The target is a bacterial cytochrome c domain-containing protein: MKKIVIFLGLSAALFANDAYVGTPAKILDKVGGKEIGQLFVGAKVKVLKDSGNFAEVEYNGFVPGEGNTAYARLGVLESDISVKNDKNFKKNGVQKDDYDNEWIKVSVKGVVDKKALKSNLDEVYKPGEELFKERCGACHALHGYDEFNVNVWPSVIKTMIGNAGLDETETQTLTRFLQSKAPIE

The starting design is a 67-residue minibinder: QRLTAEEMLEAVMADPEEFLERVRRQAAESSGPRARRYAERLIEQVGAPIGDRAPLRVLITRFLRDQ

Predicted structure:
């Protein structure tokens, strides 16, 4: 008698709309179109449509003041996307962080190669943790994930591990994982 | 003595290397451990990220408030 109500569990299939960037990916204005930006490892997108080898996505994030890079959270420099032109951002309002800096809320719609997307964030972070253990294991004097705050880790990785032979994907993957564990302050 | 966020941003944008060199020199000329600690934190939290083109206003305002 109430099996129809249980079919409302299909409504939970809407949770499959979220995806995470696992490999740096171009975002195009349409399938076969021009590049409007690049999504970085760890960026969260909403999947709007499945288009064969491509997904139509919407990115939402924050631009601190001005520029072509958007970030995941107010006050936190977890970079998600770089656009070719600041007009590629749709501006959706302004919000202040805890330090009174103005951030522009932005969105970007476009298409990405589905191979770059992961269904959950653990699939992004697990390779980052493995990279840290593998490439930083010889530096057992490191104090772990909290040695540097979230906004400093990108420069630390670039400076200290730039000689470790990390490619661009590995660098983004490691950096985003460390930022996920680092203290904000 | 202490710069505002706007003053520090202007100084860094004008010549990042000169700004950092002045911070190091002022720390060396200061006799107190507080002034040295301030310079070291400024280099770490603002100076090091300059090379990554990080949003300097966000870094500077956080640094100044957290002092």
């Amino acid at each position: 008698m109430k099996k129809i109500v249980i079919f409302l569990g299909l409504s939970a299939a809407l949770f499959a709309n979220d995806a995470y960037v696992g490999t740096p990916a171009k975002i195009l204005d349409k399938v076969g179109g021009k590049e409007i930006g690049q999504l970085f490892v760890g960026a969260k997108v909403k999947v709007l449509k499945d288009s064969g080898n491509f997904a139509e996505v919407e990115y939402n994030g924050f631009v601190p003041g001005e520029g072509n890079t958007a970030y995941a959270r107010l006050g936190v420099l977890e970079s998600d996307i770089s656009v070719k032109n600041d007009k590629n951002f749709k501006k959706n309002g302004v919000q202040k962080d805890d330090y009174d800096n103005e951030w522009i809320k932005v969105s970007v719609k476009g298409v990405v190669d589905k191979k770059a997307l992961k269904s959950n964030l653990d699939e992004v972070y697990k390779p980052g943790e493995e990279l840290f253990k593998e490439r930083c294991g010889a530096c057992h004097a490191l104090h772990g994930y909290d040695e540097f705050n979230v906004n400093v880790w990108p420069s630390v990785i670039k400076t200290m591990i730039g000689n470790a032979g990390l490619d661009e994907t590995e660098t983004q993957t490691l950096t985003r994982f460390l930022q996920s564990k680092a203290p904000i302050e | 003595q202490r710069l505002t966020a706007e003053e520090m941003l202007e100084a860094v944008m004008a010549d990042p290397e000169e700004f950092l060199e002045r911070v190091r020199r002022q720390a060396a000329e200061s006799s107190g451990p507080r002034a040295r600690r301030y310079a070291e934190r400024l280099i770490e939290q603002v100076g090091a990220p300059i090379g990554d083109r990080a949003p300097l206003r966000v870094l500077i305002t956080r640094f100044l408030r957290d002092q």

The site on the target combines strands carrying P64, Y71, N101 and W103, loops carrying L77, D98, Y99, N151 and I184, and a helical stretch from V152 to T159. The binder starts with its fourth helix lying across the strands and loops. Every structure and every effect on binding here is a prediction model's best guess, and none is measured.

We compare each mutant with the parent sequence, the best design so far. Mutations are always in the binder.

## Mutant 1

A54->G, in helix 4, is predicted to be advantageous. The alanine has no lasting contact with the target, while the glycine grazes the target's P64. Nearby, the binder's V58 comes to rest against N101 as T61 eases away from it. Losing the methyl group may let the helix settle differently. We carry G54 forward.

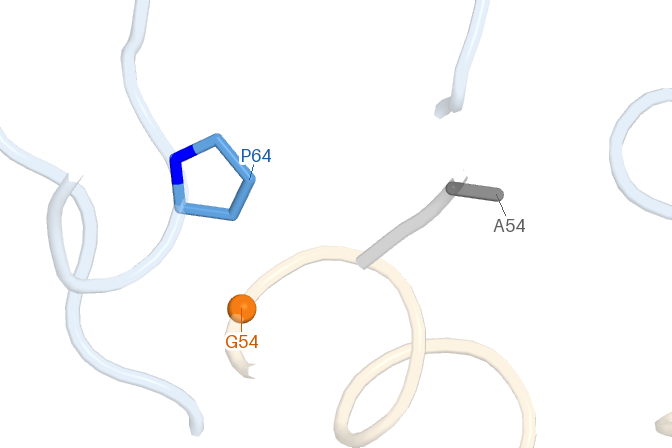
A54->G near the target's P64, with the old binder laid onto the new pose; the old side chain is gray, the new one orange and target residues blue. Only one of the repeated predictions is pictured each time, with dashes for its possible hydrogen bonds; some don't hold up in repeat predictions, and the text doesn't count them.

## Mutant 2

E44->R in helix 3, with G54->S, R62->N and R65->Q in helix 4, is expected to hurt badly. In the parent, E44 touches the target's F148, and both arginines lie against Y99. R62 also hydrogen-bonds to Y99 and the I184 backbone, and R65 to the D98 backbone. Shorter amides may not reach these partners, but the mutant has no reliable pose to inspect.

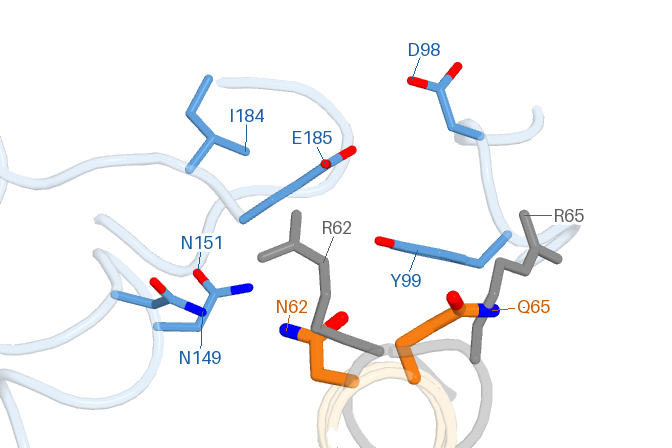
R62->N and R65->Q, with the target's D98, Y99 and I184.

## Mutant 3

R57->Y and R62->P, both in helix 4, are predicted to be severely damaging. The model cannot place this binder with confidence. Gone are the arginines that hydrogen-bond to the target's N101, Y99 and I184, and proline tends to disrupt a helix. Either mutation could be responsible.

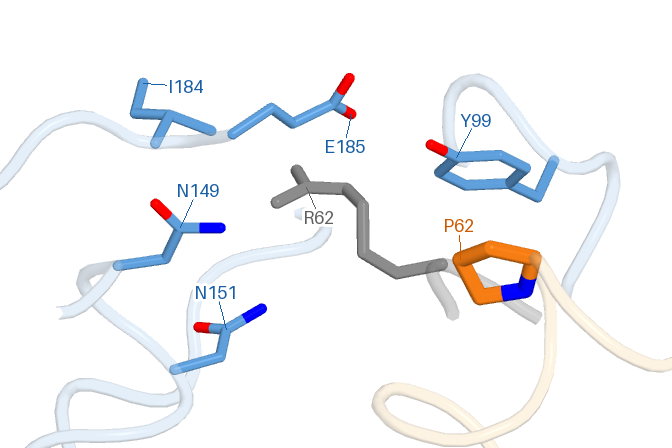
R62->P, with the target's Y99, N151 and I184.

## Mutant 4

Next come P55->A, L59->N, R62->Y and R65->E, all in helix 4, and we expect them to hurt greatly. The parent's P55 sits against the target's P64, Y71 and L77, and its L59 against L77 and N151. The mutant weakens that hydrophobic surface and puts a negative charge near D98, where R65 bonded. No convincing complex emerges, and we cannot apportion the blame.

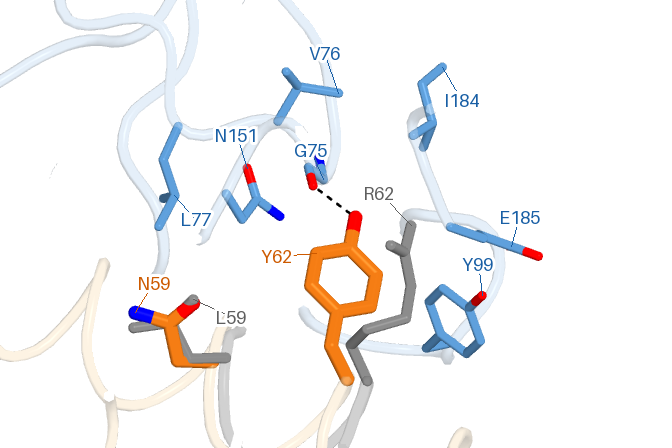
R62->Y and L59->N, with the target's L77, Y99, N151 and I184.

## Mutant 5

A39->G and E44->L, in helix 3, are predicted to be tolerated, with essentially no change. Position 39 stays clear of the target. Position 44 trades its contact with the target's F148 for one with V156 and a backbone hydrogen bond to S155. New contacts need not add up to a gain, and we keep the parent sequence.

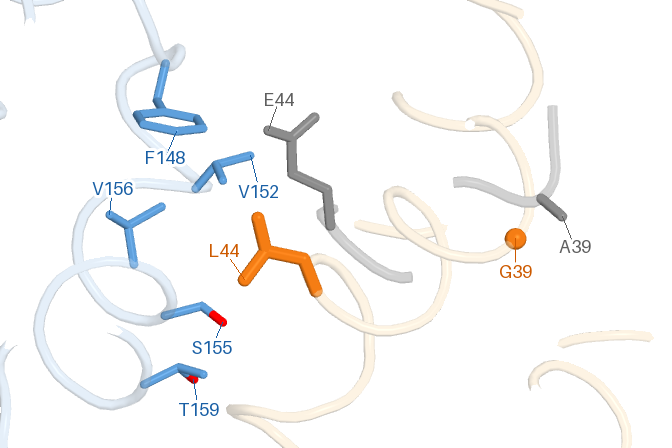
E44->L and A39->G, with the target's F148, S155 and V156.

## Mutant 6

P55->V, in helix 4, is expected to hurt. Valine still meets the target's Y71 and L77 but misses P64. Elsewhere, the binder's A48 leaves S155, while R57 settles against N101. The compact proline ring seems to fit this patch better in the present parent.

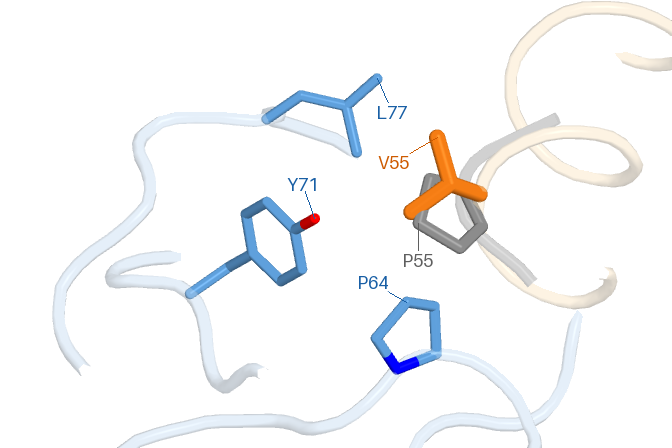
P55->V, with the target's P64, Y71 and L77.

## Mutant 7

E44->F in helix 3, with V58->S, T61->N and R62->H in helix 4, is predicted to be highly damaging. The parent's V58 nestles among the target's L77, N101 and W103, while T61 touches Y99 and hydrogen-bonds to N101. Serine plausibly suits that largely greasy spot poorly, but the other mutations are also suspects, and the pose is too uncertain to judge.

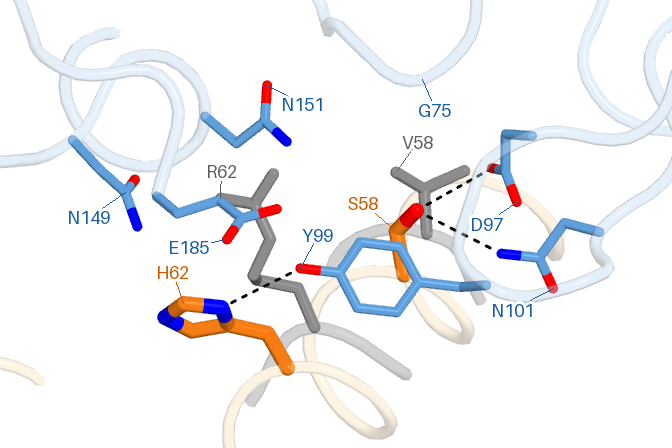
V58->S and R62->H, with the target's G75, Y99 and N101.

## Mutant 8

T61->A, alone in helix 4, is expected to hurt severely. Alanine lacks both the hydroxyl that bonds to the target's N101 and some of the bulk that meets Y99. This small deletion is enough to leave the model without a trustworthy pose, which suggests that T61 is an anchor.

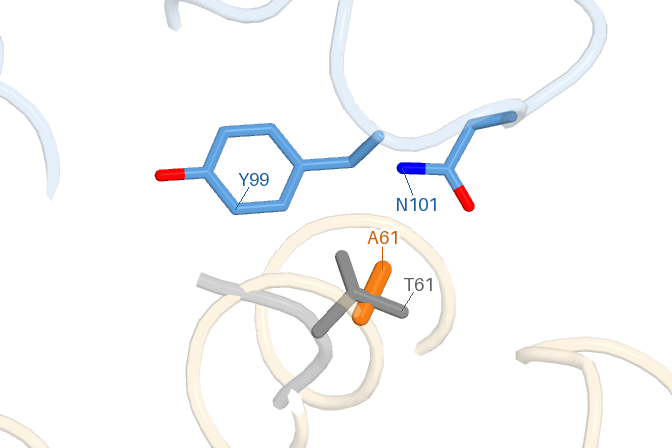
T61->A, with the target's Y99 and N101.

## Mutant 9

With V58->Y, L59->M, T61->Y and R65->V in helix 4, the prediction is again strongly damaging. Large rings replace the small side chains beside the target's N101, and valine cannot make the arginine's bond to D98. Crowding is plausible, though no dependable pose confirms it, and losing T61 might suffice.

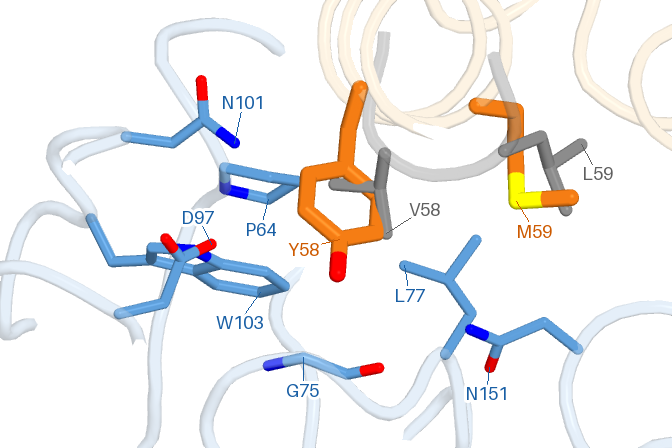
V58->Y and L59->M, with the target's L77, N101, W103 and N151.

## Mutant 10

Back at position 55 in helix 4, P55->I is predicted to be damaging. Of the proline's partners on the target, P64, Y71 and L77, isoleucine retains only Y71. As with valine, a branched hydrophobic side chain apparently cannot reproduce the ring's fit here.

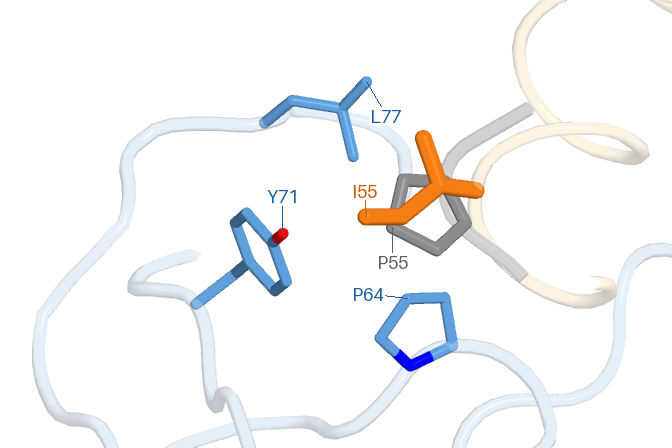
P55->I, with the target's P64, Y71 and L77.

## Mutant 11

We expect T61->V, in helix 4, to hurt a great deal. Valine has nearly the shape of threonine, with a methyl in place of the hydroxyl. It still touches the target's N101 but cannot hydrogen-bond to it, and it leaves Y99. The pose shifts, separating the binder's E44 from F148 and breaking the bonds from R57 to N101 and from R65 to D98. Together with the alanine result, this points to the hydroxyl as what holds the helix in register.

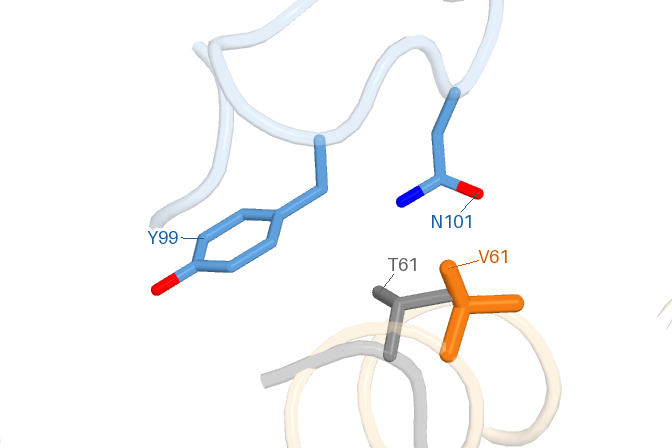
T61->V, with the target's Y99 and N101.

## Mutant 12

E44->L and P49->Y in helix 3, I50->A in the following loop and P55->V in helix 4 are together predicted to be advantageous. L44 lies along the target's S155, V156 and T159. P49 only brushed K158, whereas Y49 rests on hydrophobic L77, and position 50 remains out of contact. The binder's Q45 gains a hydrogen bond to the N151 backbone, while V55 gives up P64, V58 leaves L77 and L59 leaves N151.

P55->V was predicted to hurt alone, and E44->L was neutral alongside A39->G, so context seems to matter. The tyrosine is a tempting explanation, but nothing isolates it. All four mutations enter the parent sequence.

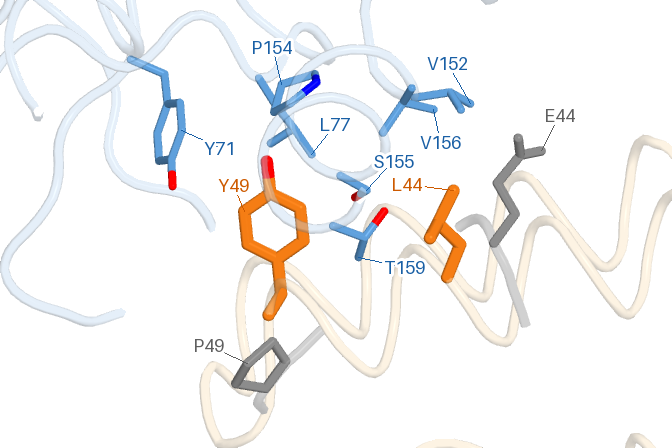
E44->L and P49->Y, with the target's L77, S155, V156 and T159, and the old binder laid onto the new pose.

## Mutant 13

L59->V, in helix 4, is expected to help. The shorter side chain now only skims the target's L77, and the binder's L44 loses touch with S155 and V156. The contacts do not explain the gain. We carry V59 forward.

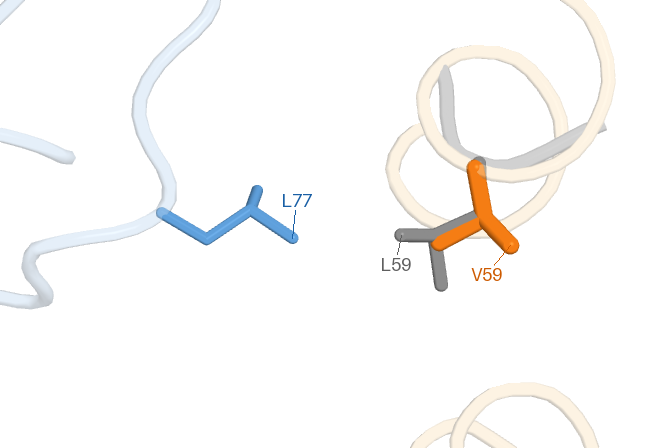
L59->V, with the target's L77.

## Mutant 14

A48->L, in helix 3, is predicted to be very damaging. Alanine sits against the target's S155, with its backbone hydrogen-bonded to K158. Leucine touches P154 and S155 but loses that bond. The binder's R41 also leaves V152 and Q45 releases N151, despite new contacts from L44 to S155 and V58 to G75. The extra bulk probably pries helix 3 out of position.

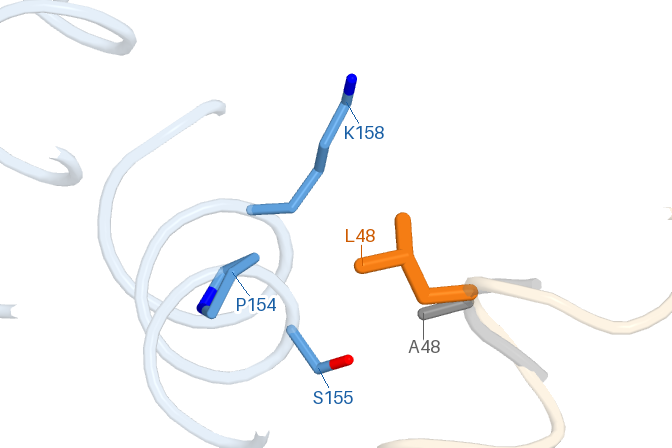
A48->L, with the target's P154, S155 and K158.

## Mutant 15

V58->E, in helix 4, is expected to hurt heavily. Valine rests on the target's N101 and W103, and with glutamate the model finds no credible placement. Burying a charge beside a tryptophan ring, with the acidic D97 nearby, is likely to be costly.

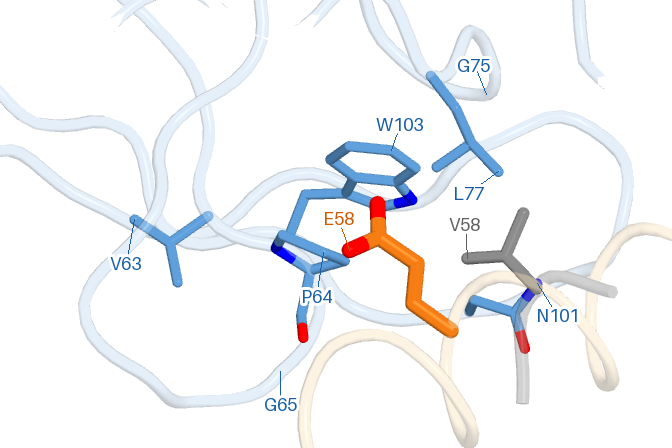
V58->E, with the target's L77, N101 and W103, and the mutant laid onto the parent's pose.

## Mutant 16

For R41->D and G47->Q, in helix 3, the predicted effect is advantageous. Position 41 touches the target's V152 before and after, and position 47 stays out of contact. The binder's D66 gains a hydrogen bond to Y99, while T61 moves off that ring. Replacing glycine may steady the helix, but we cannot separate the two mutations. Both join the parent sequence.

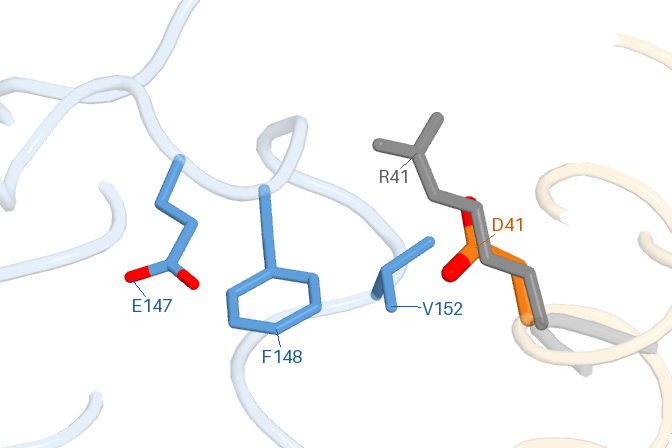
R41->D, with the target's E147, F148 and V152.

## Mutant 17

D41->Q, in helix 3, is predicted to be tolerated, making no real difference. Glutamine keeps the contact with the target's V152, although the binder's D66 loses its bond to Y99. Neither that bond nor a negative charge at 41 appears essential. The parent keeps D41.

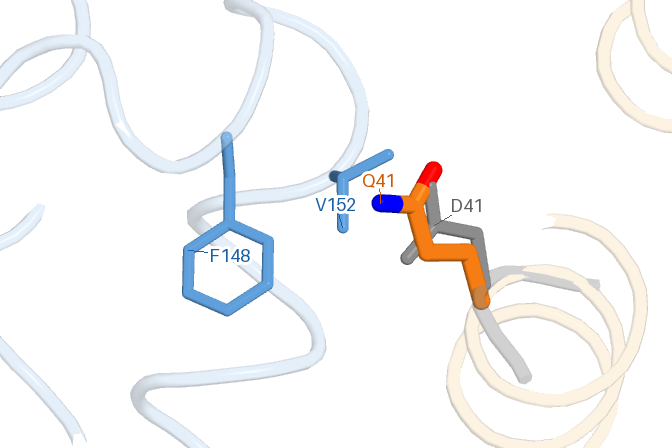
D41->Q, with the target's F148 and V152.

## Mutant 18

R53->T and R62->P, in helix 4, are expected to hurt substantially. Position 53 loses a faint contact with the target's E66. P62 still touches Y99 but cannot bond to the I184 backbone. The binder's A48 also loses its bond to K158, and T61 sits less snugly against N101. Proline is the likelier culprit, though it is never tested alone.

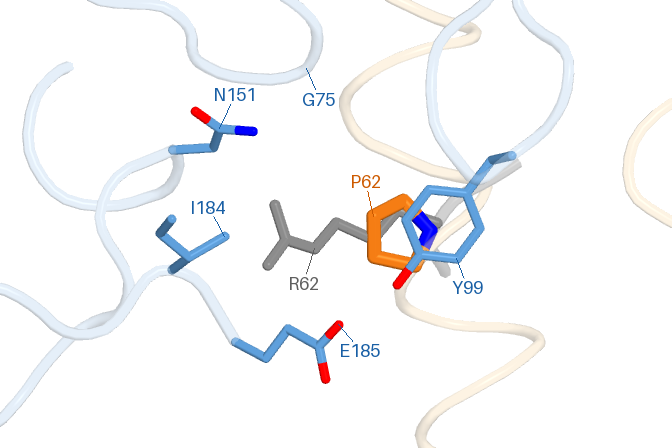
R62->P, with the target's Y99, N151 and I184.

## What the target wants

The best design is mutant 16, which is predicted to bind far better than the start and has a confidently modelled interface. It carries R41->D, E44->L, G47->Q, P49->Y, I50->A, A54->G, P55->V and L59->V.

Its sequence is: QRLTAEEMLEAVMADPEEFLERVRRQAAESSGPRARRYAEDLILQVQAYAGDRGVLRVVITRFLRDQ

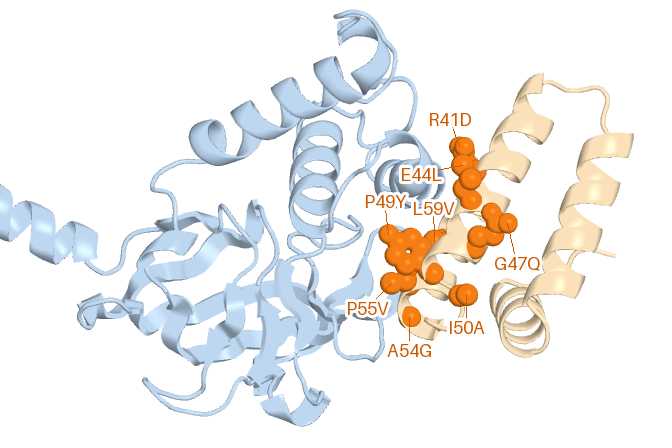
The final complex, with the target pale blue, the binder pale orange and side chains that differ from the start as orange spheres.

On binder helix 4, the predictions favor threonine at 61, offering its hydroxyl to the target's N101, and a compact hydrophobic residue at 58 against N101 and W103. They favor keeping arginines at 62 and 65, which lie against Y99 and reach the backbones of I184 and D98, although both are only changed alongside other positions. Glycine at 54 and valine at 59 are preferred to the larger originals.

On helix 3, they favor a small residue at 48, close to the target's S155 and K158, with Q45 bonding to N151. Position 41 accepts aspartate or glutamine beside V152. The target's Y71 and L77 take hydrophobic cover, supplied here by V55 and Y49, but valine at 55 is favored only within its group of mutations.

The predictions argue against removing the hydroxyl at 61, putting a negative charge at 58 or adding bulk at 48, and, less directly, against proline at 62.